# An antibody Fv against a biotin/lipoyl-containing protein

Let us begin with a glutamate. It sat just past a Met-Lys-Met turn in our target, a biotin/lipoyl-containing protein from Bacilli, and in the starting model a stretch of antibody loop was gathered around it.

The target sequence: TFKTRLKAEPTNREQIGATMSGSVLDVLVKKGDNVKKGDTLMITEAMKMETAIEARFDGEVAHVYVSSVDTISSFDLLIEVTEK

The starting Fv: VH: QVQLVESGGGVVRPGRSLRLSCAASGFTLSSYKMNWVRQAPGKGLEWVAYIYAFIGKTYYRDSVKGRFTISRDDSKNTLYLQMNSLRTEDTAVYYCARRAGYDDDGHTYGHAMDVWGLGTTVTVSS VL: DIVMTQSPLSLSVTPGEPASISCRSSQSLVMTNGNNNLDWYLQKPGHSPQLLIYLASNRPSGVPDRFSGSGSGTEYTLKISRVEAEDVGVYYCMQGDYLPPTFGQGTKLEIK

Structure prediction before any mutation:
Amino acid sequence: TFKTRLKAEPTNREQIGATMSGSVLDVLVKKGDNVKKGDTLMITEAMKMETAIEARFDGEVAHVYVSSVDTISSFDLLIEVTEK
Amino acid sequence: QVQLVESGGGVVRPGRSLRLSCAASGFTLSSYKMNWVRQAPGKGLEWVAYIYAFIGKTYYRDSVKGRFTISRDDSKNTLYLQMNSLRTEDTAVYYCARRAGYDDDGHTYGHAMDVWGLGTTVTVSS
Amino acid sequence: DIVMTQSPLSLSVTPGEPASISCRSSQSLVMTNGNNNLDWYLQKPGHSPQLLIYLASNRPSGVPDRFSGSGSGTEYTLKISRVEAEDVGVYYCMQGDYLPPTFGQGTKLEIK
């Protein structure tokens, strides 16, 4: 059986989902970290083009759902940040 | 075919600056995450800094933050390490190293560094 | 910082005999997808490092099959099934999952 990934809820601003299929290159934060708007949380890669996934607001990392070298699909839930 | 060649090392007094160059051939430098790794005489390997391929973000070990700057010039296919306010503990052979790309089947090598330069020696002494 | 501890720090091996080098990390390197993001390098005397093993157990093209890697979590092993003279040098494990990337202190392999 294949594990399926959760999808980010489109209306939940605390959930950040993948914008396209690709892979996770680096995860730069862990659960419990405090982050500020604009901080890079992870780097993803598709078609040799990197994308920085950034915090949308100040908050605390609630969950990290992926690890480096994971493959990901569009809308897969990557990380959840509790807004402060 | 693929090759990295460092240059710019030398003997300098503490507090001075040096700029290291790493010329890439056989591949496009800006398509790969690039690292500087150093090795003090008789010691092990120590990561210094890296720069992401496309987005160009940079990260540094704490002991060099604010003193060293990693950069690249895509038109010259060359990676740089600007080293300011040098200290005796910065004495080392400096290597540039390429994060491996993908294998022929499209699988990633993770964070492994598959191509290393020949190294350039920096000696900081009074 | 993630501490990578290698043992032994030095070993002498009779040609043709096996060798085993251990690497322990201060945190688990197992990712959610089950991968173990631990790499091994060899630095031969007078040379720059070269990649031997990536993702704990994968051998890149050109590395002899007498080299193998295994392990998970915090415990990893590099094995050489039959040591040859060209295998002398210093072996390093490395993790790149956590910033800063860190190397083990190295294991020097010599021929008796």
């Amino acid at each position: 059986t294949f594990k399926t990934r959760l999808k980010a809820e489109p209306t939940n601003r605390e959930q950040i989902g993948a914008t396209m299929s690709g892979s996770v290159l680096d995860v730069l934060v862990k659960k419990g970290d405090n982050v500020k708007k604009g901080d890079t949380l992870m780097i993803t890669e598709a078609m040799k083009m990197e994308t920085a996934i950034e915090a949308r607001f100040d908050g605390e990392v609630a969950h990290v759902y992926v690890s480096s070298v994971d493959t990901i699909s569009s809308f897969d839930l990557l990380i959840e940040v509790t807004e402060k | 075919q693929v090759q990295l060649v460092e240059s710019g090392g030398g003997v300098v007094r503490p507090g001075r600056s040096l700029r290291l160059s790493c010329a890439a051939s056989g591949f496009t430098l800006s398509s790969y995450k690039m690292n500087w790794v150093r090795q003090a005489p008789g010691k092990g390997l120590e990561w210094v800094a890296y720069i992401y391929a496309f987005i160009g973000k940079t990260y540094y070990r704490d002991s060099v933050k604010g003193r060293f700057t990693i950069s690249r010039d895509d038109s010259k296919n060359t990676l740089y390490l600007q080293m300011n306010s040098l200290r005796t503990e910065d004495t080392a052979v400096y290597y540039c190293a390429r994060r491996a790309g993908y294998d022929d089947d499209g699988h990633t090598y993770g964070h492994a560094m598959d191509v290393w330069g020949l190294g350039t020696t920096v000696t900081v002494s009074s | 910082d993630i501490v990578m501890t290698q043992s032994p720090l030095s070993l002498s091996v009779t040609p043709g005999e096996p060798a085993s080098i251990s690497c322990r990390s201060s945190q688990s390197l197992v990712m959610t997808n089950g991968n173990n993001n631990l790499d091994w390098y060899l630095q031969k005397p007078g040379h720059s490092p070269q990649l031997l093993i990536y993702l704990a157990s994968n051998r890149p093209s050109g590395v002899p099959d007498r080299f193998s890697g295994s392990g998970s979590g915090t415990e990893y092993t590099l094995k050489i099934s039959r040591v040859e003279a060209e295998d002398v040098g210093v072996y390093y494990c490395m993790q790149g999952d956590y910033l800063p990337p860190t190397f083990g202190q190295g294991t020097k392999l010599e021929i008796k």

Every structure and binding outcome you will meet here came from prediction, and none was measured. Residues are numbered sequentially along each chain, without an antibody numbering scheme.

That glutamate was target Glu50. The heavy chain covered it, along with target Leu25, Asp26, Ile43 and Glu45, while the light chain met the target loop from Ser67 to Asp70. Each mutant was made from the best design so far, the current lead, and compared with it.

## The heavy chain around target Leu25

We start in CDR-H2 with heavy-chain Y52H. Tyr52 rested against target Leu25, Asp26, Ile43 and Glu50, and hydrogen-bonded to Asp26. The mutant ranked far lower than the starting design, and the calculation could not place it reliably on the target. Histidine was probably too short and polar to cover the hydrophobic residues while also reaching the aspartate.

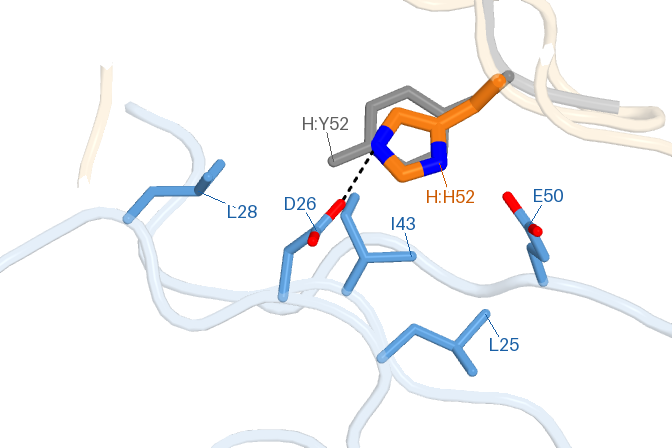
Heavy-chain Y52H, with the old side chain in gray, the new one in orange, and target residues including Leu25, Asp26, Ile43 and Glu50 in blue. In every panel, a dashed line is a polar contact in that particular model; the text goes by what most predictions agree on, which may be fewer bonds.

Heavy-chain R99I changed a CDR-H3 arginine that lay against target Leu25. Predicted affinity decreased sharply, and no dependable model of the complex emerged. Isoleucine ought to suit a leucine neighbor, so that contact explains little. The arginine may have supported the loop's shape or offset the nearby charge of target Glu45.

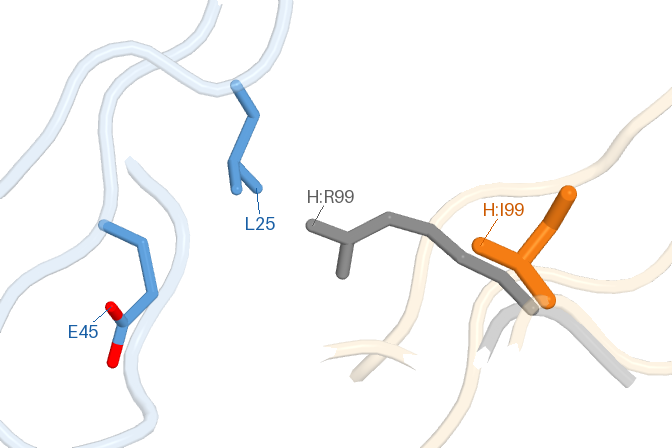
Heavy-chain R99I beside target Leu25 and Glu45.

## CDR-L1 and the flank of CDR-H2

Now take light-chain T32S, in CDR-L1. Thr32 hydrogen-bonded to target Ser67 and Asp70, and its backbone also bonded to Ser67. The ranking was essentially unchanged, so threonine stayed. Serine kept the backbone bond and the bond to Asp70, while heavy-chain Lys57 came against target Ala52. The threonine methyl group apparently mattered little here.

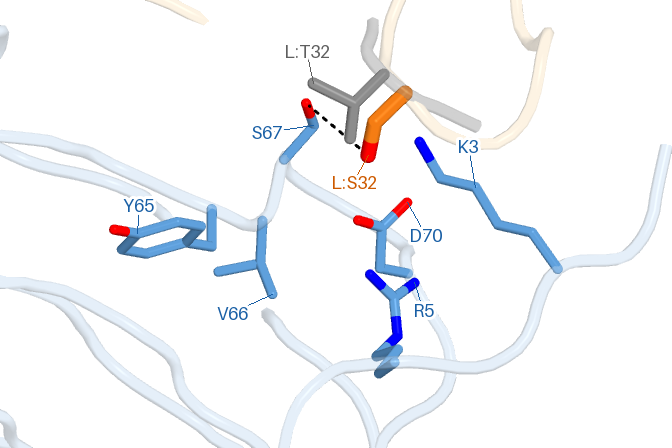
Light-chain T32S with target Arg5, Val66, Ser67 and Asp70 among its neighbors.

Heavy-chain K57S shortened a CDR-H2 lysine that only grazed target Thr40, Ala52 and Glu54. The calculation strongly disfavored this mutant and left its placement uncertain. Such faint contacts do not account for the loss, although longer-range attraction to an acidic surface might.

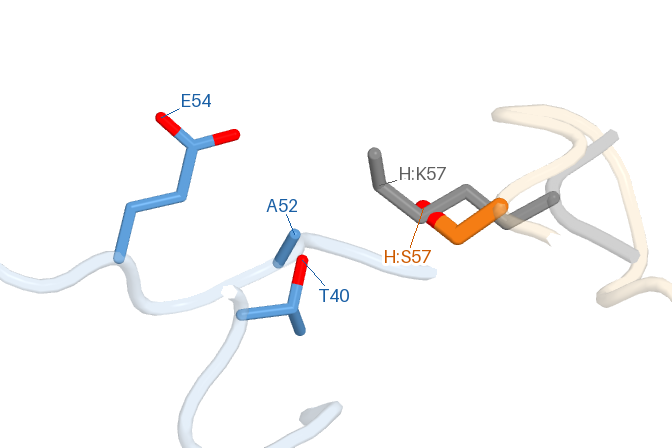
Heavy-chain K57S near target Thr40, Ala52 and Glu54.

Back in CDR-L1, light-chain M31N replaced a methionine that leaned on target Ser67. Predicted affinity was far higher, and this mutant became the current lead. Asn31 hydrogen-bonded to the backbone of target Ser68 and Val69, and both touched and bonded to Asp70. Light-chain Thr32 gained bonds to target Arg5 and Asp70, and heavy-chain His111 reached target Val69, though light-chain Asn33 lost its bond to Asp70. A small polar side chain likely suited this loop better than a long, greasy one.

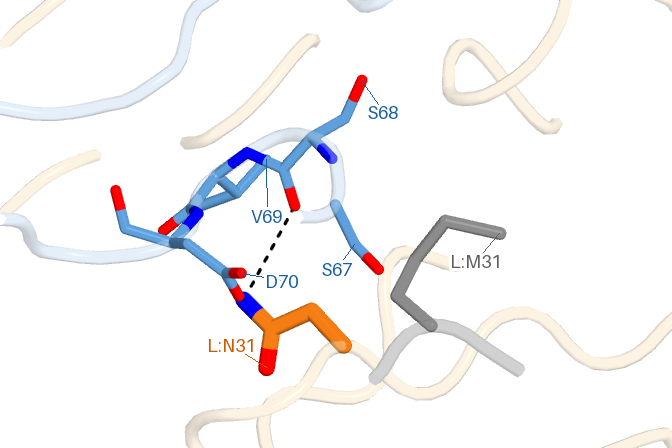
Light-chain M31N against target Ser67, Ser68, Val69 and Asp70.

## CDR-L3 and CDR-H2 along the target's strands

Light-chain P101R altered a CDR-L3 proline with no consistent contact with the target. The mutant ranked higher and was carried forward. Arg101 formed a salt bridge with target Asp26, while heavy-chain Lys33 traded its own bridge to Asp26 for one to Glu45 and settled against Leu25 and Glu50. Heavy-chain Tyr52 lost its packing with target Asp26, as did heavy-chain Arg99 with Leu25. The added positive charge plausibly let the antibody pair with more of this acidic cluster.

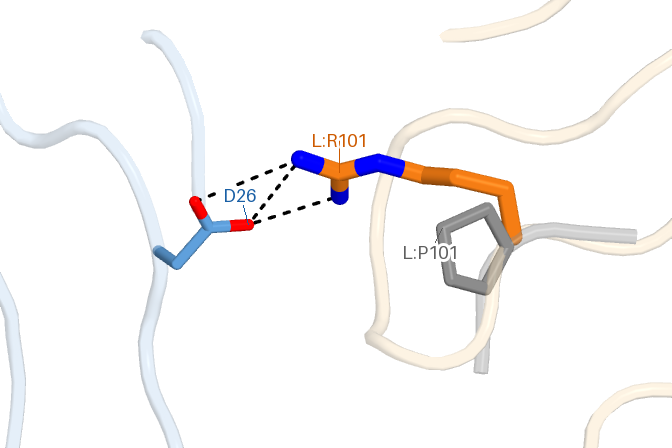
Light-chain P101R and target Asp26.

Heavy-chain I55R brought arginine into CDR-H2. Ile55 had nestled against target Ile43 and Glu50, with a hydrogen bond from its backbone to Glu50. By the score, the mutant was far inferior to the current lead. Arg55 held no lasting contact, although heavy-chain Phe54 gained one with target Glu50. Despite the acid nearby, this spot seemed to need a compact hydrophobic partner for Ile43.

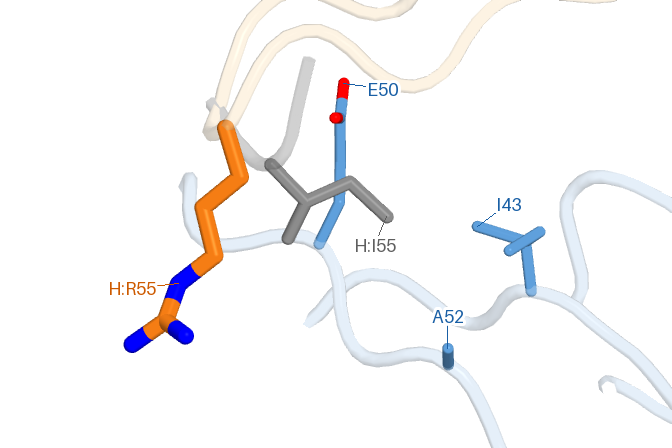
Heavy-chain I55R with target Ile43, Glu50 and Ala52.

In light-chain Y98R, the starting point was a CDR-L3 tyrosine that did not regularly touch the target. Predicted affinity increased, and the mutation joined the current lead. Arg98 hydrogen-bonded to the backbone of target Val27 and Val29, and light-chain Asn33 gained a bond to target Thr71. Arginine's reach and multiple donor groups probably gave it access to exposed backbone carbonyls.

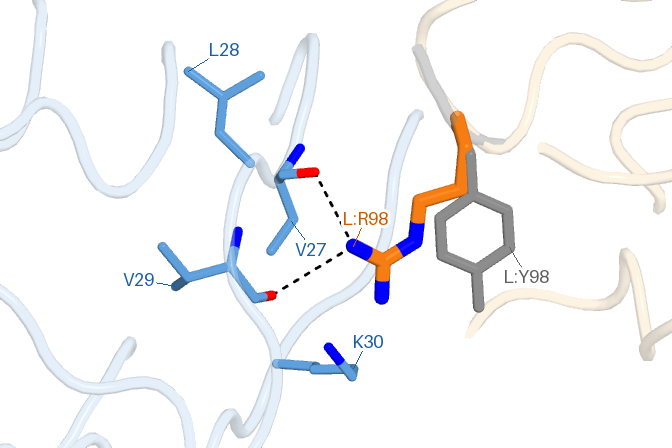
Light-chain Y98R alongside target Val27, Leu28, Val29 and Lys30.

Heavy-chain Y52R returns us to the tyrosine that, in the current lead, covered target Leu25, Ile43 and Glu50 and bonded to Asp26. This mutant ranked far lower, with no trustworthy arrangement of the complex. Taken with the histidine result, that suggests a need for tyrosine's particular combination of ring and hydroxyl, which a positive charge could not replace.

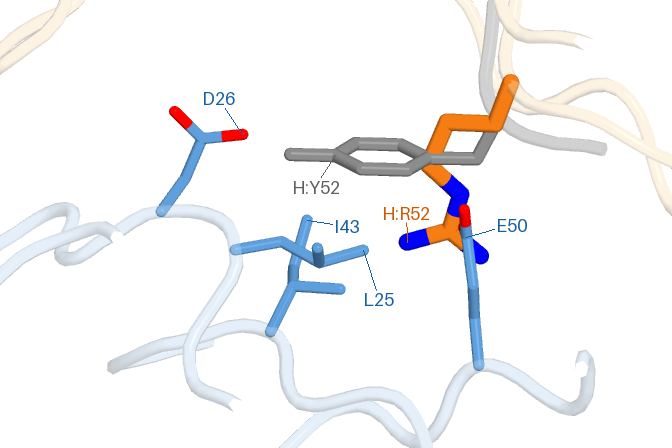
Heavy-chain Y52R among target Leu25, Asp26, Ile43 and Glu50.

## The target's Ser68 loop and the surface around Glu50

Light-chain D97T changed a CDR-L3 aspartate whose backbone hydrogen-bonded to target Ser68. Predicted affinity stayed about the same, and the aspartate was retained. Thr97 only brushed Ser68. Light-chain Thr32 gained a backbone bond to target Ser67, and light-chain Asn33 lost its packing against Asp70. These small shifts may have canceled out.

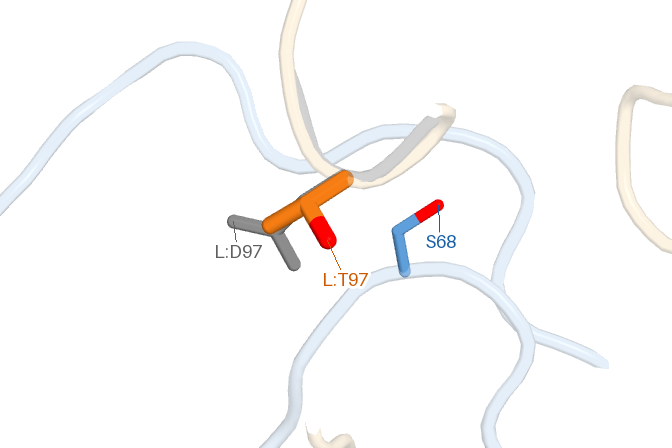
Light-chain D97T next to target Ser68.

Consider heavy-chain K33W, in CDR-H1. Lys33 lay along target Leu25 and Glu50 and formed salt bridges with Glu45 and Glu50. The mutation was heavily disfavored by the calculation. Tryptophan still touched Leu25 and hydrogen-bonded to Glu50, but the salt bridges were gone. Heavy-chain Tyr52 lost contact with target Leu25 and Glu50, and light-chain Arg98 lost its bond to Val27, while heavy-chain Tyr102 reached Glu45. Both the missing charge and the added bulk probably contributed.

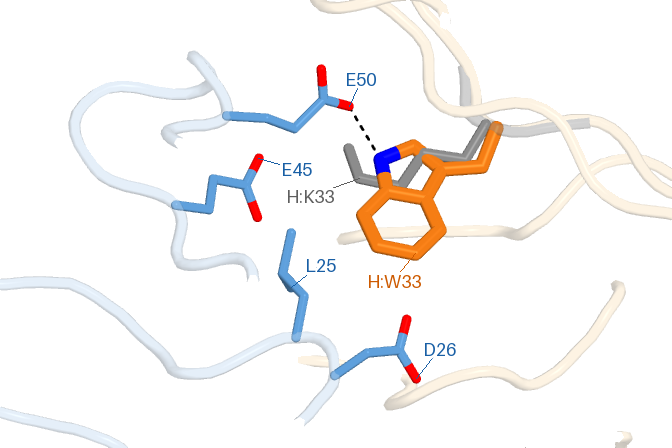
Heavy-chain K33W with target Leu25, Asp26, Glu45 and Glu50.

Light-chain N35Y enlarged a CDR-L1 residue that scarcely reached target Val69. The mutant ranked about level with the current lead and was not kept. Tyr35 rested against Val69, but light-chain Asn33 lost its bond to target Thr71, perhaps an even trade.

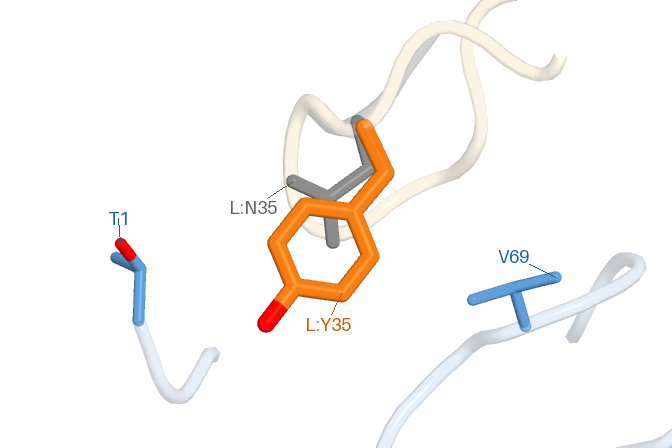
Light-chain N35Y near target Thr1 and Val69.

With heavy-chain A53N, we come to a CDR-H2 alanine that bonded to target Glu50 through its backbone. The calculation had no real preference, so alanine remained. Asparagine made the same bond, presumably because that interaction depended little on the side chain.

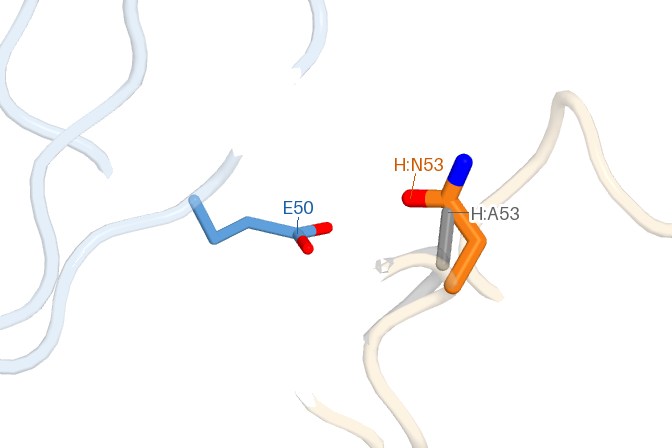
Heavy-chain A53N beside target Glu50.

Next door, heavy-chain F54R replaced a ring that sat against target Met49, on a residue whose backbone also bonded to Glu50. Predicted affinity hardly moved, and phenylalanine stayed. Arg54 preserved the backbone bond and lay against Glu50 instead of Met49. Here too, the backbone seemed to be what counted.

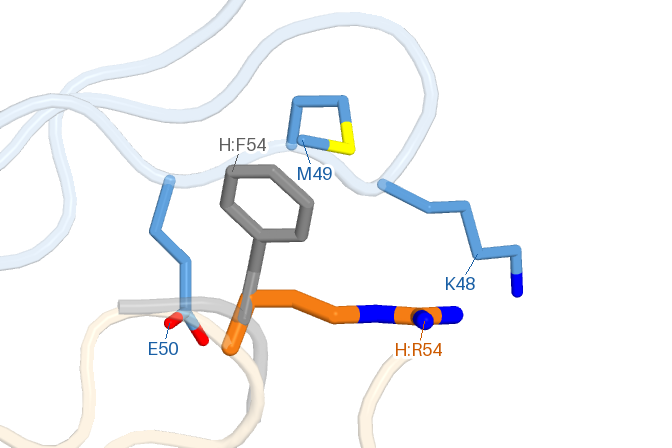
Heavy-chain F54R with target Lys48, Met49 and Glu50.

Light-chain N31S shortened the asparagine that bonded to the backbone of target Ser68 and Val69 and both touched and bonded to Asp70. The two designs were comparable by the score, and asparagine was kept. Serine retained only the hydrogen bond to Asp70. Elsewhere in the light chain, Thr32 gained a backbone bond to target Ser67, Asn35 met target Val69, and Asn33 lost its bond to target Thr71. This suggests that the earlier gain over methionine owed more to a small polar partner for Asp70 than to asparagine's bonds with the target backbone.

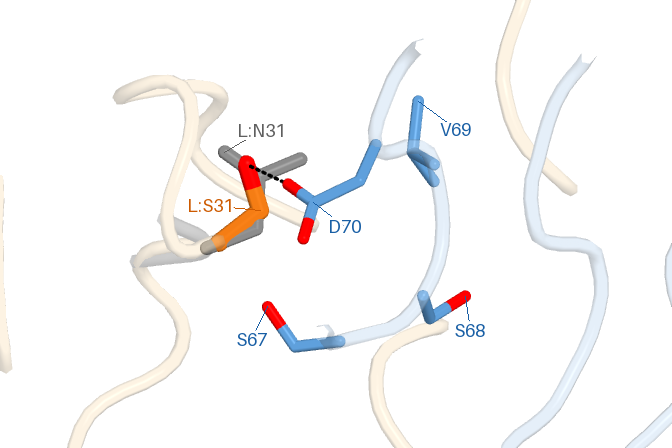
Light-chain N31S against target Ser67, Ser68, Val69 and Asp70.

## The whole interface

The best design overall carried light-chain M31N+Y98R+P101R with an unchanged heavy chain. It ranked far higher than the start, and its interface was predicted with confidence.

Its sequence: VH: QVQLVESGGGVVRPGRSLRLSCAASGFTLSSYKMNWVRQAPGKGLEWVAYIYAFIGKTYYRDSVKGRFTISRDDSKNTLYLQMNSLRTEDTAVYYCARRAGYDDDGHTYGHAMDVWGLGTTVTVSS VL: DIVMTQSPLSLSVTPGEPASISCRSSQSLVNTNGNNNLDWYLQKPGHSPQLLIYLASNRPSGVPDRFSGSGSGTEYTLKISRVEAEDVGVYYCMQGDRLPRTFGQGTKLEIK

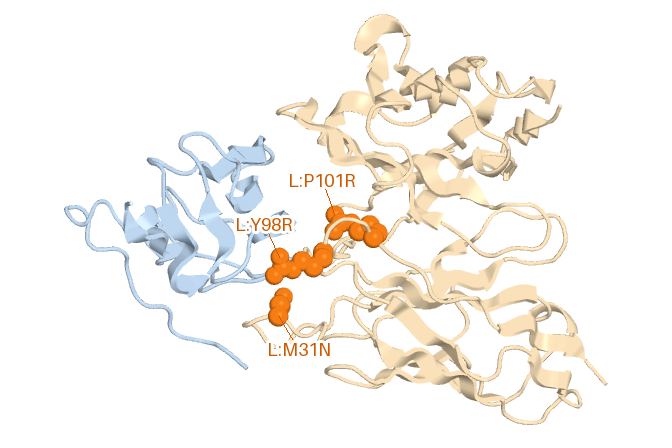
The final complex, with the target in pale blue, the binder in pale orange, and the side chains of light-chain M31N+Y98R+P101R as orange spheres.

So what did this target want from a binder? On the heavy chain, the predictions favored Tyr52 across target Leu25 and Ile43 with a bond to Asp26, hydrophobic Ile55 beside it, and Lys33 pairing with target Glu45 and Glu50. The CDR-H2 backbone held Glu50 and tolerated the side-chain changes tried at positions 53 and 54.

On the light chain, they favored a small polar residue at position 31 facing target Asp70, arginine at 101 for target Asp26, and arginine at 98 for the backbone of target Val27 and Val29. The mutations at light-chain positions 32, 35 and 97 made little difference.

The predictions argued against giving up heavy-chain Lys33, Lys57 or Arg99, though each was tested with only one replacement. They also argued against putting arginine at heavy-chain position 52 or 55. Positive charge was favored where it could reach a carboxylate or a backbone carbonyl while leaving the target's hydrophobic patch covered.